Designing a minibinder against a NifU family Fe-S cluster assembly protein

A surface that mixes exposed hydrophobic side chains, charged helices and open loop backbone asks a binder to cover the nonpolar patches without leaving buried polar groups unpaired. That is the problem posed by this site on the SUF system NifU family Fe-S cluster assembly protein from Chloroflexota.

Target sequence: MQMPDRLDDLYKDIILDHYRRPRNEGLIPDPDLQSTGFNPFCGDQVVLTISLDGDGRISKTGFEGEGCSISQASASMLTTHLCGQTIEEAEALVQTFKGVMQGDELTEEEEDALGDIVALQGVREFPIRIKCALLGWTTLQDAIADYRKTQAG

Starting binder, 78 residues: SLIEKRLKQYVKNFKQEFKEIVELDEKGRKKEDIIFLAEGFLKRLAKFMRQFPNYVELVRIVREIYDKMDALLKRLRQ

Co-folded model of the target and the binder:
Amino acid sequence: MQMPDRLDDLYKDIILDHYRRPRNEGLIPDPDLQSTGFNPFCGDQVVLTISLDGDGRISKTGFEGEGCSISQASASMLTTHLCGQTIEEAEALVQTFKGVMQGDELTEEEEDALGDIVALQGVREFPIRIKCALLGWTTLQDAIADYRKTQAG
Amino acid sequence: SLIEKRLKQYVKNFKQEFKEIVELDEKGRKKEDIIFLAEGFLKRLAKFMRQFPNYVELVRIVREIYDKMDALLKRLRQ
């Protein structure tokens, strides 16, 4: 029985740091990608804005949100791993993280790619919190989908 | 109603968060961390009560959670 250890895994120091001191807080004016995510199960909200450089790589990220420590920290962590990536790489990161929340084991390469985000693995032991952790990530997925629609039309 | 079902889920999530913070405190997590989590939690509980005042039974439950968390916070600050 390891209930105290599981709870410490949910509230790791790095997660509280991102909640207390969110990175990339603030919205980018006139972004290339934008979406608002809302978690209907807890009422948490994230607005994500992204700018692309001339090579199509993510050059700047910004977010604002309201919600529990898990949703806000997760969004903050996500934004720190987006700069320099292509949209396709960012989508791959989303799919990897979704898999982790569903119980997938990470390869060593995936752990390296996720960096500090691996701290969120403890969330999967708390099913109610999984949707909190995913909020920023599904918001990114929606922003990419919307961006592609505007490029196609 | 669909709105009432969503608000009941919010309250269920609040109950779970309350239990998590109390258990962290009971296991000896640093007071500074508990205080920070409790302060953020109290703000969200208060916002719920302001936004949905007509859901009297749900507000009563959230008020009880608020009062318990506020009492914990006052004890930690002594």
């Amino acid at each position: 029985m390891q209930m105290p250890d599981r709870l410490d895994d949910l509230y790791k120091d790095i997660i509280l740091d991102h909640y207390r001191r969110p990175r990339n807080e603030g919205l980018i004016p006139d972004p290339d990608l934008q979406s608002t995510g809302f978690n209907p199960f807890c009422g948490d909200q994230v607005v994500l804005t992204i700018s692309l450089d001339g090579d199509g790589r993510i050059s700047k990220t910004g977010f604002e949100g309201e919600g529990c420590s898990i949703s806000q920290a997760s969004a903050s962590m996500l934004t720190t791993h987006l700069c320099g990536q292509t949209i396709e790489e960012a989508e791959a990161l989303v799919q990897t993280f979704k898999g982790v929340m569903q119980g997938d084991e990470l390869t060593e390469e995936e752990e390296d790619a996720l960096g500090d985000i691996v701290a969120l693995q403890g969330v999967r032991e708390f099913p109610i919190r999984i949707k909190c952790a995913l909020l920023g990530w599904t918001t990114l997925q929606d922003a990419i989908a919307d961006y592609r629609k505007t490029q196609a039309g | 109603s669909l709105i009432e079902k969503r608000l009941k889920q919010y309250v269920k999530n609040f109950k779970q968060e309350f239990k998590e913070i109390v258990e962290l405190d009971e296991k000896g997590r640093k007071k500074e961390d508990i205080i920070f989590l409790a302060e953020g939690f109290l703000k969200r509980l208060a916002k719920f009560m302001r936004q949905f005042p007509n859901y009297v039974e749900l507000v009563r439950i959230v008020r009880e959670i608020y009062d318990k968390m506020d009492a914990l916070l006052k004890r930690l600050r002594q």

All structures and binding effects described here are computed, not measured.

Initially, the binder's first helix runs from the target's Phe41 loop, past target Ile128, to target Leu7 and Tyr11. Its second helix faces target Leu16, Tyr19, Arg20 and the stretch from Glu66 to Cys68. Every mutation is in the binder, and each mutant is made from and compared with the baseline, the best design so far.

1. R29W with G40L reduces predicted binding. In the baseline, the binder's loop residue Arg29 forms salt bridges with target Asp8 and Asp13 and hydrogen-bonds to the backbone of target Tyr11, while binder Gly40 only grazes target Tyr19. The mutant cannot be placed reliably. Losing the charge pairs is a plausible cost, but the added leucine may also matter.

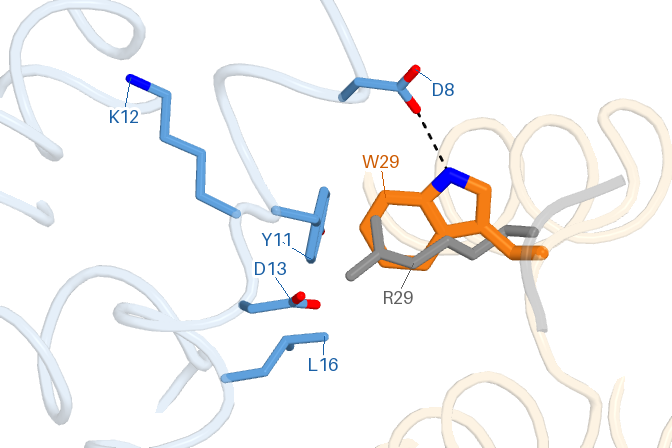
R29W beside target Asp8, Tyr11 and Asp13, with the old side chain gray, the new one orange and target residues blue. Each close-up shows one of several predicted models, with close polar atoms joined by dashes; the text counts only contacts that most of the models share.

2. With E20W and K27H, predicted affinity decreases. Binder Glu20, in the first helix, lies against target Leu7 and Tyr11, hydrogen-bonds to that tyrosine and pairs with target Arg129. Binder Lys27 hardly reaches target Asp5. Tryptophan cannot replace a carboxylate's chemistry, which suggests a cause, though there is no dependable model of this complex.

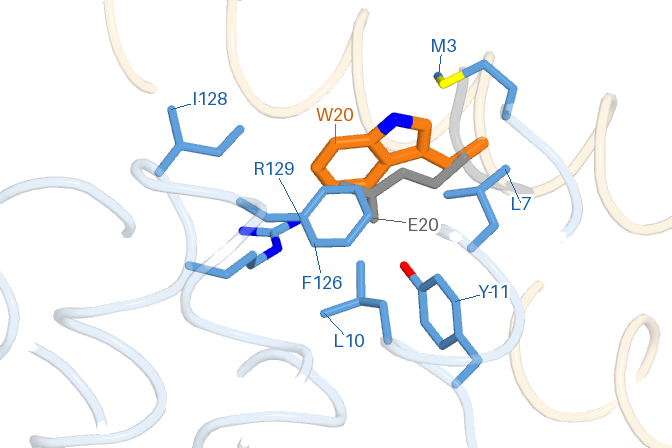
E20W with target Leu7, Tyr11 and Arg129.

3. E17L alone sharply reduces predicted binding. Binder Glu17, in the first helix, makes only glancing contact with target Tyr11, Cys68 and Arg129, and the mutant's placement is uncertain. An acid may suit the nearby arginine, but the contacts do not explain so large a loss.

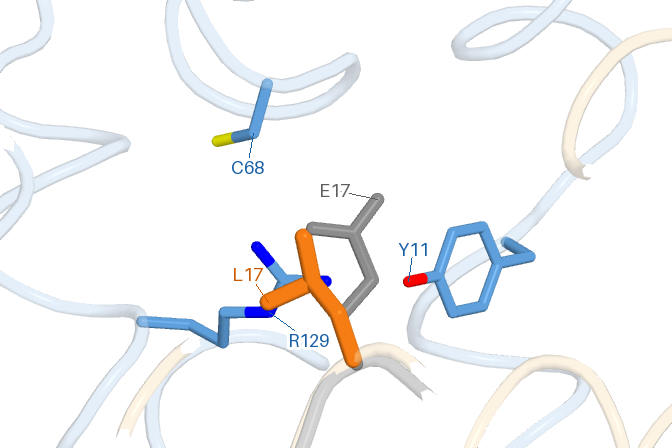
E17L overlaid on the baseline pose, near target Tyr11, Cys68 and Arg129.

4. R6Q increases predicted affinity. Near the start of the first helix, binder Arg6 scarcely meets target Pro40, whereas glutamine rests against it. The shorter, neutral side chain seems to fit the proline ring better. This mutant becomes the baseline.

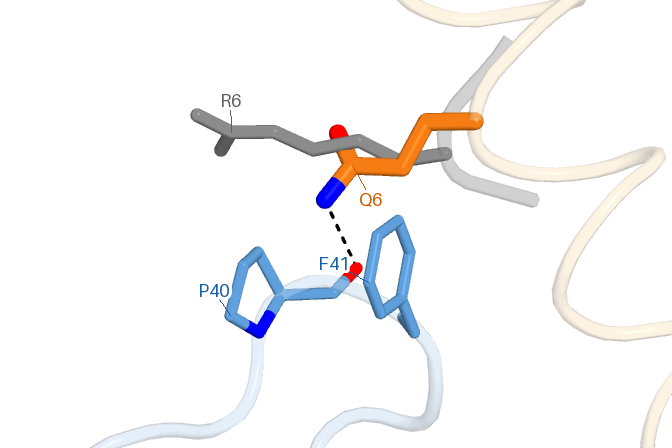
R6Q beside target Pro40 and Phe41.

5. Combining E23I and R44L greatly reduces predicted binding. Binder Glu23 had contacted target Leu7, and binder Arg44, in the second helix, had lain along target Gly67 and Cys68. Both replacements are hydrophobic, and leucine lacks arginine's reach, but with paired mutations and no trustworthy pose the cause stays open.

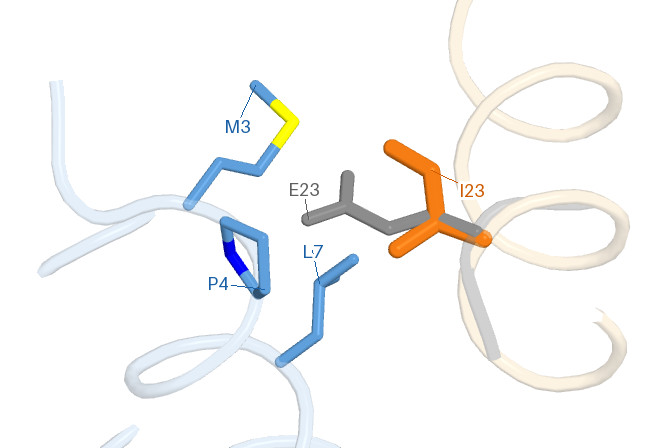
E23I with target Met3, Pro4 and Leu7.

6. For Y10M with L24F, both in the first helix, predicted affinity decreases steeply. Binder Met10 touches target Phe41 and Cys42, where tyrosine touched Cys42 and Gly43. Binder Phe24 keeps target Tyr11 but trades Leu7 for Leu16. Binder Arg29 also loses its hydrogen bond to the target backbone, perhaps because the larger ring disturbs that corner.

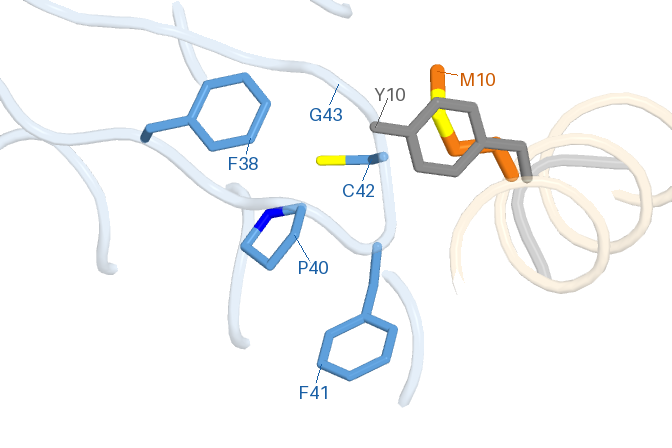
Y10M against target Phe41, Cys42 and Gly43.

7. K27V and R44H together strongly reduce predicted binding. Binder Lys27, which in this baseline pairs with target Asp5, gives way to a valine touching target Met1 and Pro4. Binder His44 reaches target Gly67 but not Cys68, and binder Glu23 leaves target Leu7. The new nonpolar contacts apparently do not repay these losses.

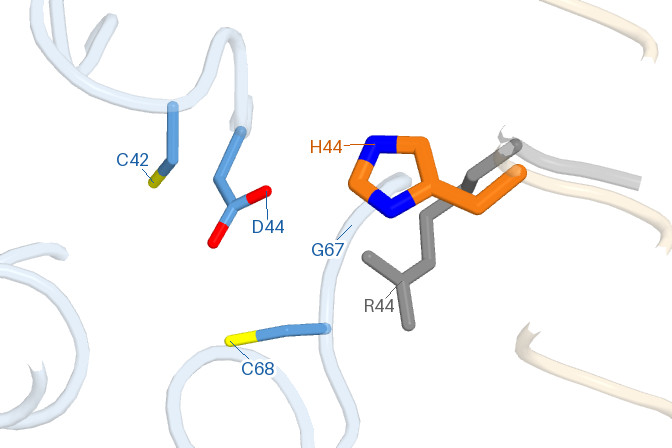
R44H near target Gly67 and Cys68.

8. Y10V plus L37F brings a large decrease in predicted affinity. Binder Val10 retains target Cys42 but loses Gly43. In the second helix, binder Phe37 keeps leucine's contacts with target Tyr11, Leu16 and Tyr19 and adds Ser69. Valine's short reach and weak helix preference could be responsible, as could crowding by phenylalanine.

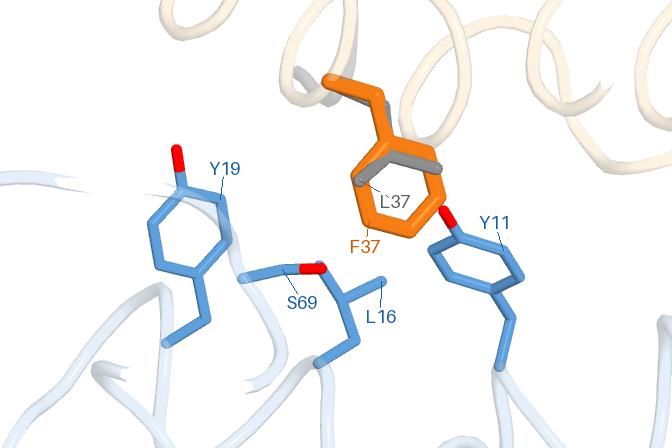
L37F among target Tyr11, Leu16, Tyr19 and Ser69.

9. Q6E with E23R leaves predicted binding essentially unchanged. Binder residue 6 shifts from target Pro40 to Phe41, and binder Glu32 loses a backbone hydrogen bond to target Arg20. Binder residue 23 touches target Leu7 with either charge, suggesting that its aliphatic stem makes the contact. Neither mutation is kept.

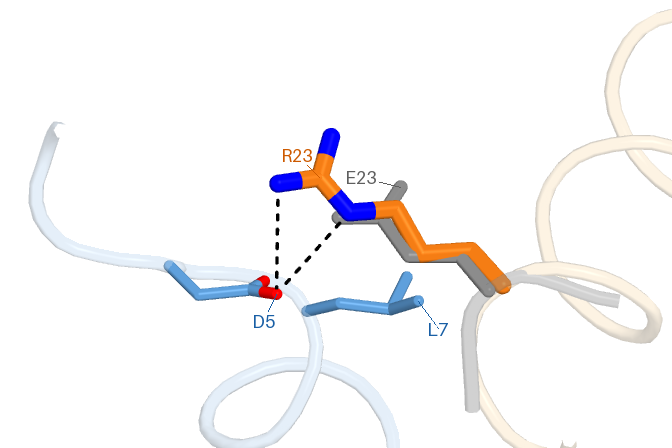
E23R beside target Asp5 and Leu7.

10. With N13H and E32D, predicted affinity increases greatly. In the first helix, binder Asn13 already hydrogen-bonds to the backbone of target Phe41 and touches target Ile128. Histidine keeps both interactions, adds a hydrogen bond to the Ile128 backbone and lies against target Phe41 and Cys42. Binder Lys12 now meets that isoleucine too. Binder Asp32, in the second helix, simply preserves the backbone bond to target Arg20. An imidazole bridging two target segments is the likelier explanation, although the mutations are not separated. Both enter the baseline.

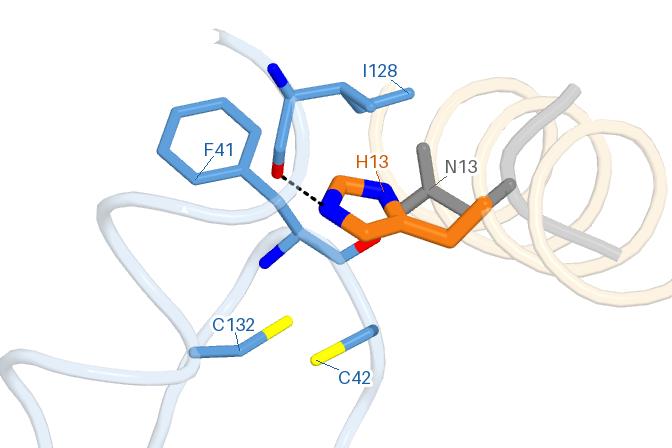
N13H with target Phe41, Cys42 and Ile128.

11. Q9I paired with D32W markedly reduces predicted binding. Binder Gln9 had rested on target Phe41, and binder Asp32 had bonded to target Arg20 through its backbone, which tryptophan could in principle also do. No reliable pose emerges, and the old contacts do not account for the result.

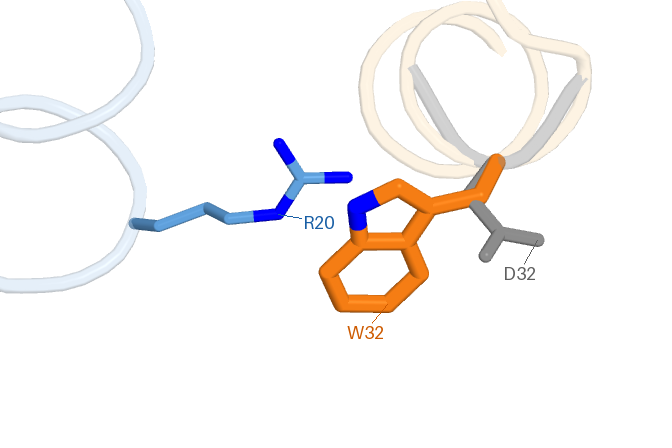
D32W overlaid on the baseline pose, beside target Arg20.

12. After G40K, predicted binding is about the same. The lysine extends from the second helix onto target Tyr19, which glycine only brushed. Meanwhile binder Lys27 stops packing against target Asp5, and binder Arg44 loses the hydrogen bond it makes in this baseline to the backbone of target Gly67. Gain and losses may cancel, and glycine stays.

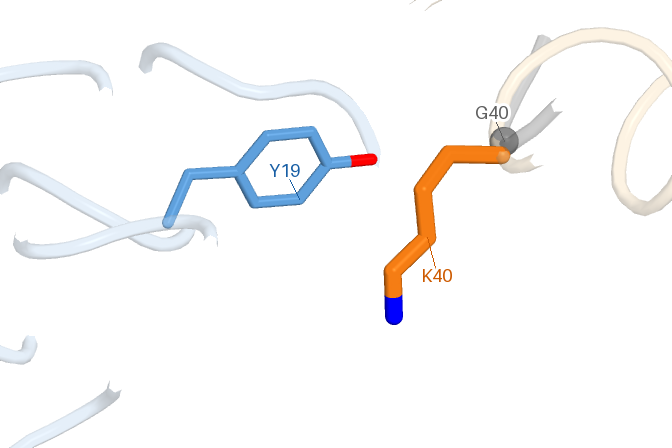
G40K next to target Tyr19.

13. H13Q with F36W decreases predicted affinity substantially. Binder Gln13 touches target Cys42, Ile128 and Arg129 but makes neither of histidine's bonds to the target backbone. Binder Trp36 covers target Tyr19 and Arg20 as phenylalanine did, yet binder Asp32 and Asp33 lose their polar links to that arginine, and binder Arg44 loses its bond to target Gly67. Polar contacts suffer on both helices, so either mutation could contribute.

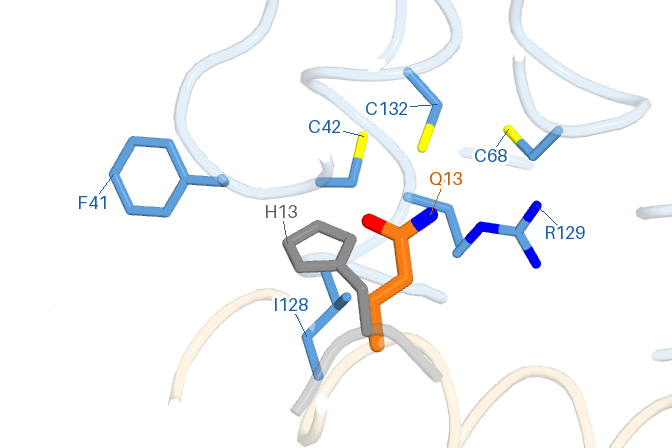
H13Q among target Phe41, Cys42, Ile128 and Arg129.

14. E17Q and K27R reduce predicted binding. Binder Gln17 remains at the fringe of target Cys68 and Arg129, while binder Arg27 gives up the salt bridge to target Asp5 and lies on target Leu7. Binder His13 also loses its bond to the backbone of target Ile128. As with E17L, removing the acid may matter, though here it is not isolated.

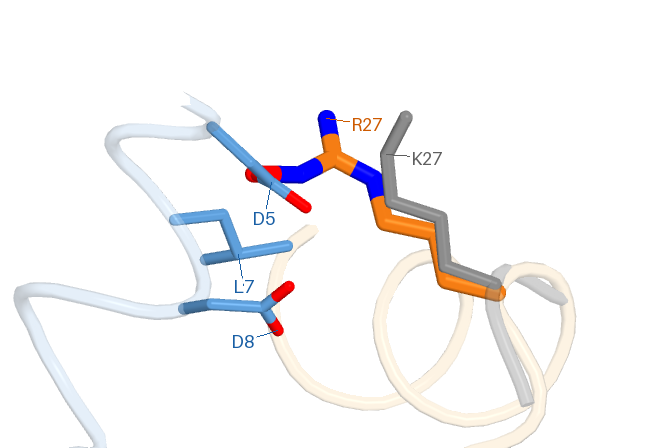
K27R with target Asp5, Leu7 and Asp8.

15. With Q9S and Y10R, predicted binding is improved. Binder Ser9 stays against target Phe41 and adds a hydrogen bond to its backbone. Binder Arg10 keeps tyrosine's main-chain bond to that residue and its packing from target Phe41 to Gly43, and extends to Pro40. Binder Gln6 gains contact with target Phe41 as binder His13 loses its packing there. Further along, binder Lys27 exchanges packing on target Asp5 for bonds to the target's Pro4 backbone and Asp8. A small hydroxyl beside a long, flexible side chain may follow the loop more closely. Both mutations are carried forward.

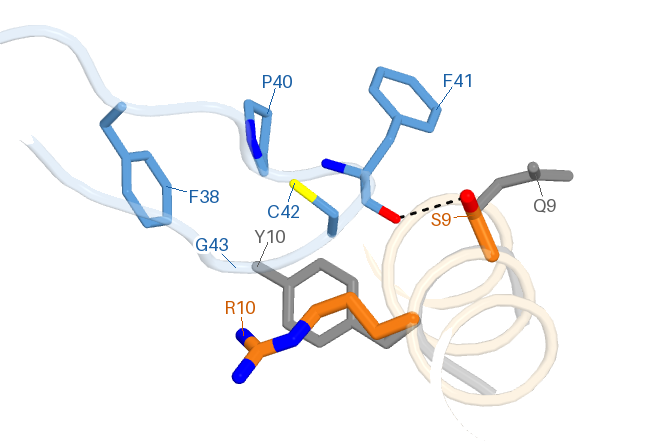
Q9S and Y10R along target Pro40, Phe41, Cys42 and Gly43.

16. F36S has little effect on predicted affinity. In the second helix, serine gives up the ring's contact with target Tyr19 but still touches target Arg20 and now hydrogen-bonds to it. Binder Arg29 gains a salt bridge with target Asp8. Polar gains appear to offset the lost packing, and the baseline keeps phenylalanine.

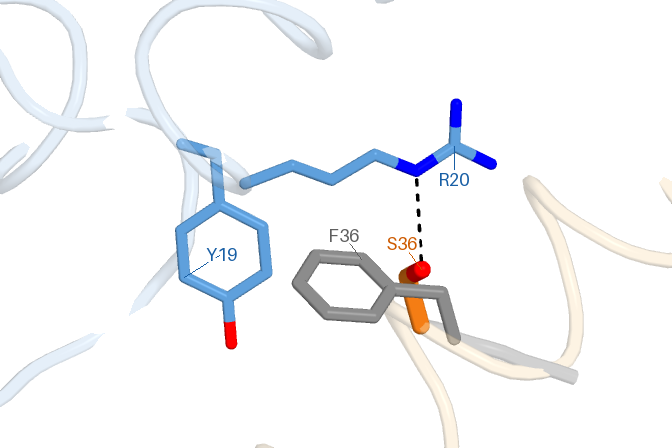
F36S beside target Tyr19 and Arg20.

17. R29L with R44Q severely reduces predicted binding. Binder Leu29 touches target Leu16 but cannot reproduce arginine's salt bridge to target Asp13 or its bond to the backbone of target Tyr11. Binder Gln44 still meets target Gly67 but loses the hydrogen bond there and the contact with Cys68. The length and donor groups of one or both arginines probably matter.

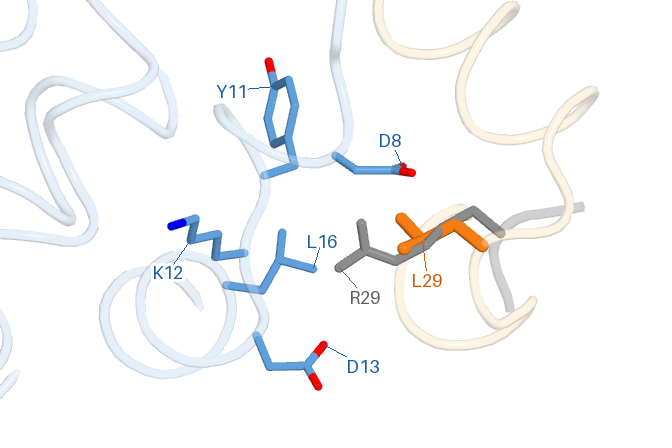
R29L with target Tyr11, Asp13 and Leu16.

The best design overall is mutant 15, which carries R6Q, Q9S, Y10R, N13H and E32D. Its predicted binding is greatly improved over the start, and its interface is modelled with confidence.

Final binder sequence: SLIEKQLKSRVKHFKQEFKEIVELDEKGRKKDDIIFLAEGFLKRLAKFMRQFPNYVELVRIVREIYDKMDALLKRLRQ

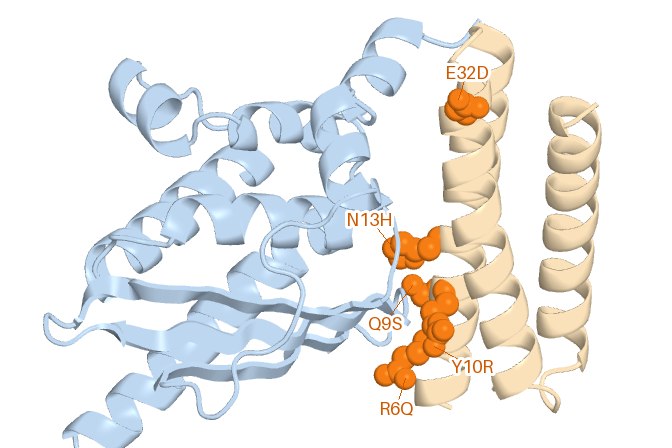
The final complex, with the target pale blue, the binder pale orange and side chains that differ from the start as orange spheres.

The predictions favor a binder that hydrogen-bonds to the target's exposed backbone while packing closely around it. At the target's Phe41 loop, that means glutamine at binder position 6, serine and arginine together at 9 and 10, and histidine at 13 reaching across to target Ile128. Further along, they favor keeping acids at binder positions 17 and 20 near target Arg129, and leucines at 24 and 37 against target Tyr11. Binder Lys27 and Arg29 complement target Asp8 and Asp13, binder Asp32 and Asp33 engage target Arg20, and binder Arg44 reaches the backbone of target Gly67.

Binder positions 36 and 40 are more forgiving, accepting serine and lysine respectively with little predicted change. The models argue against replacing the charged residues at binder positions 17, 20, 27, 29 and 44 with hydrophobic ones, or enlarging the two leucines to aromatics. Only E17L shows such a penalty on its own, so the other warnings rest on paired mutations.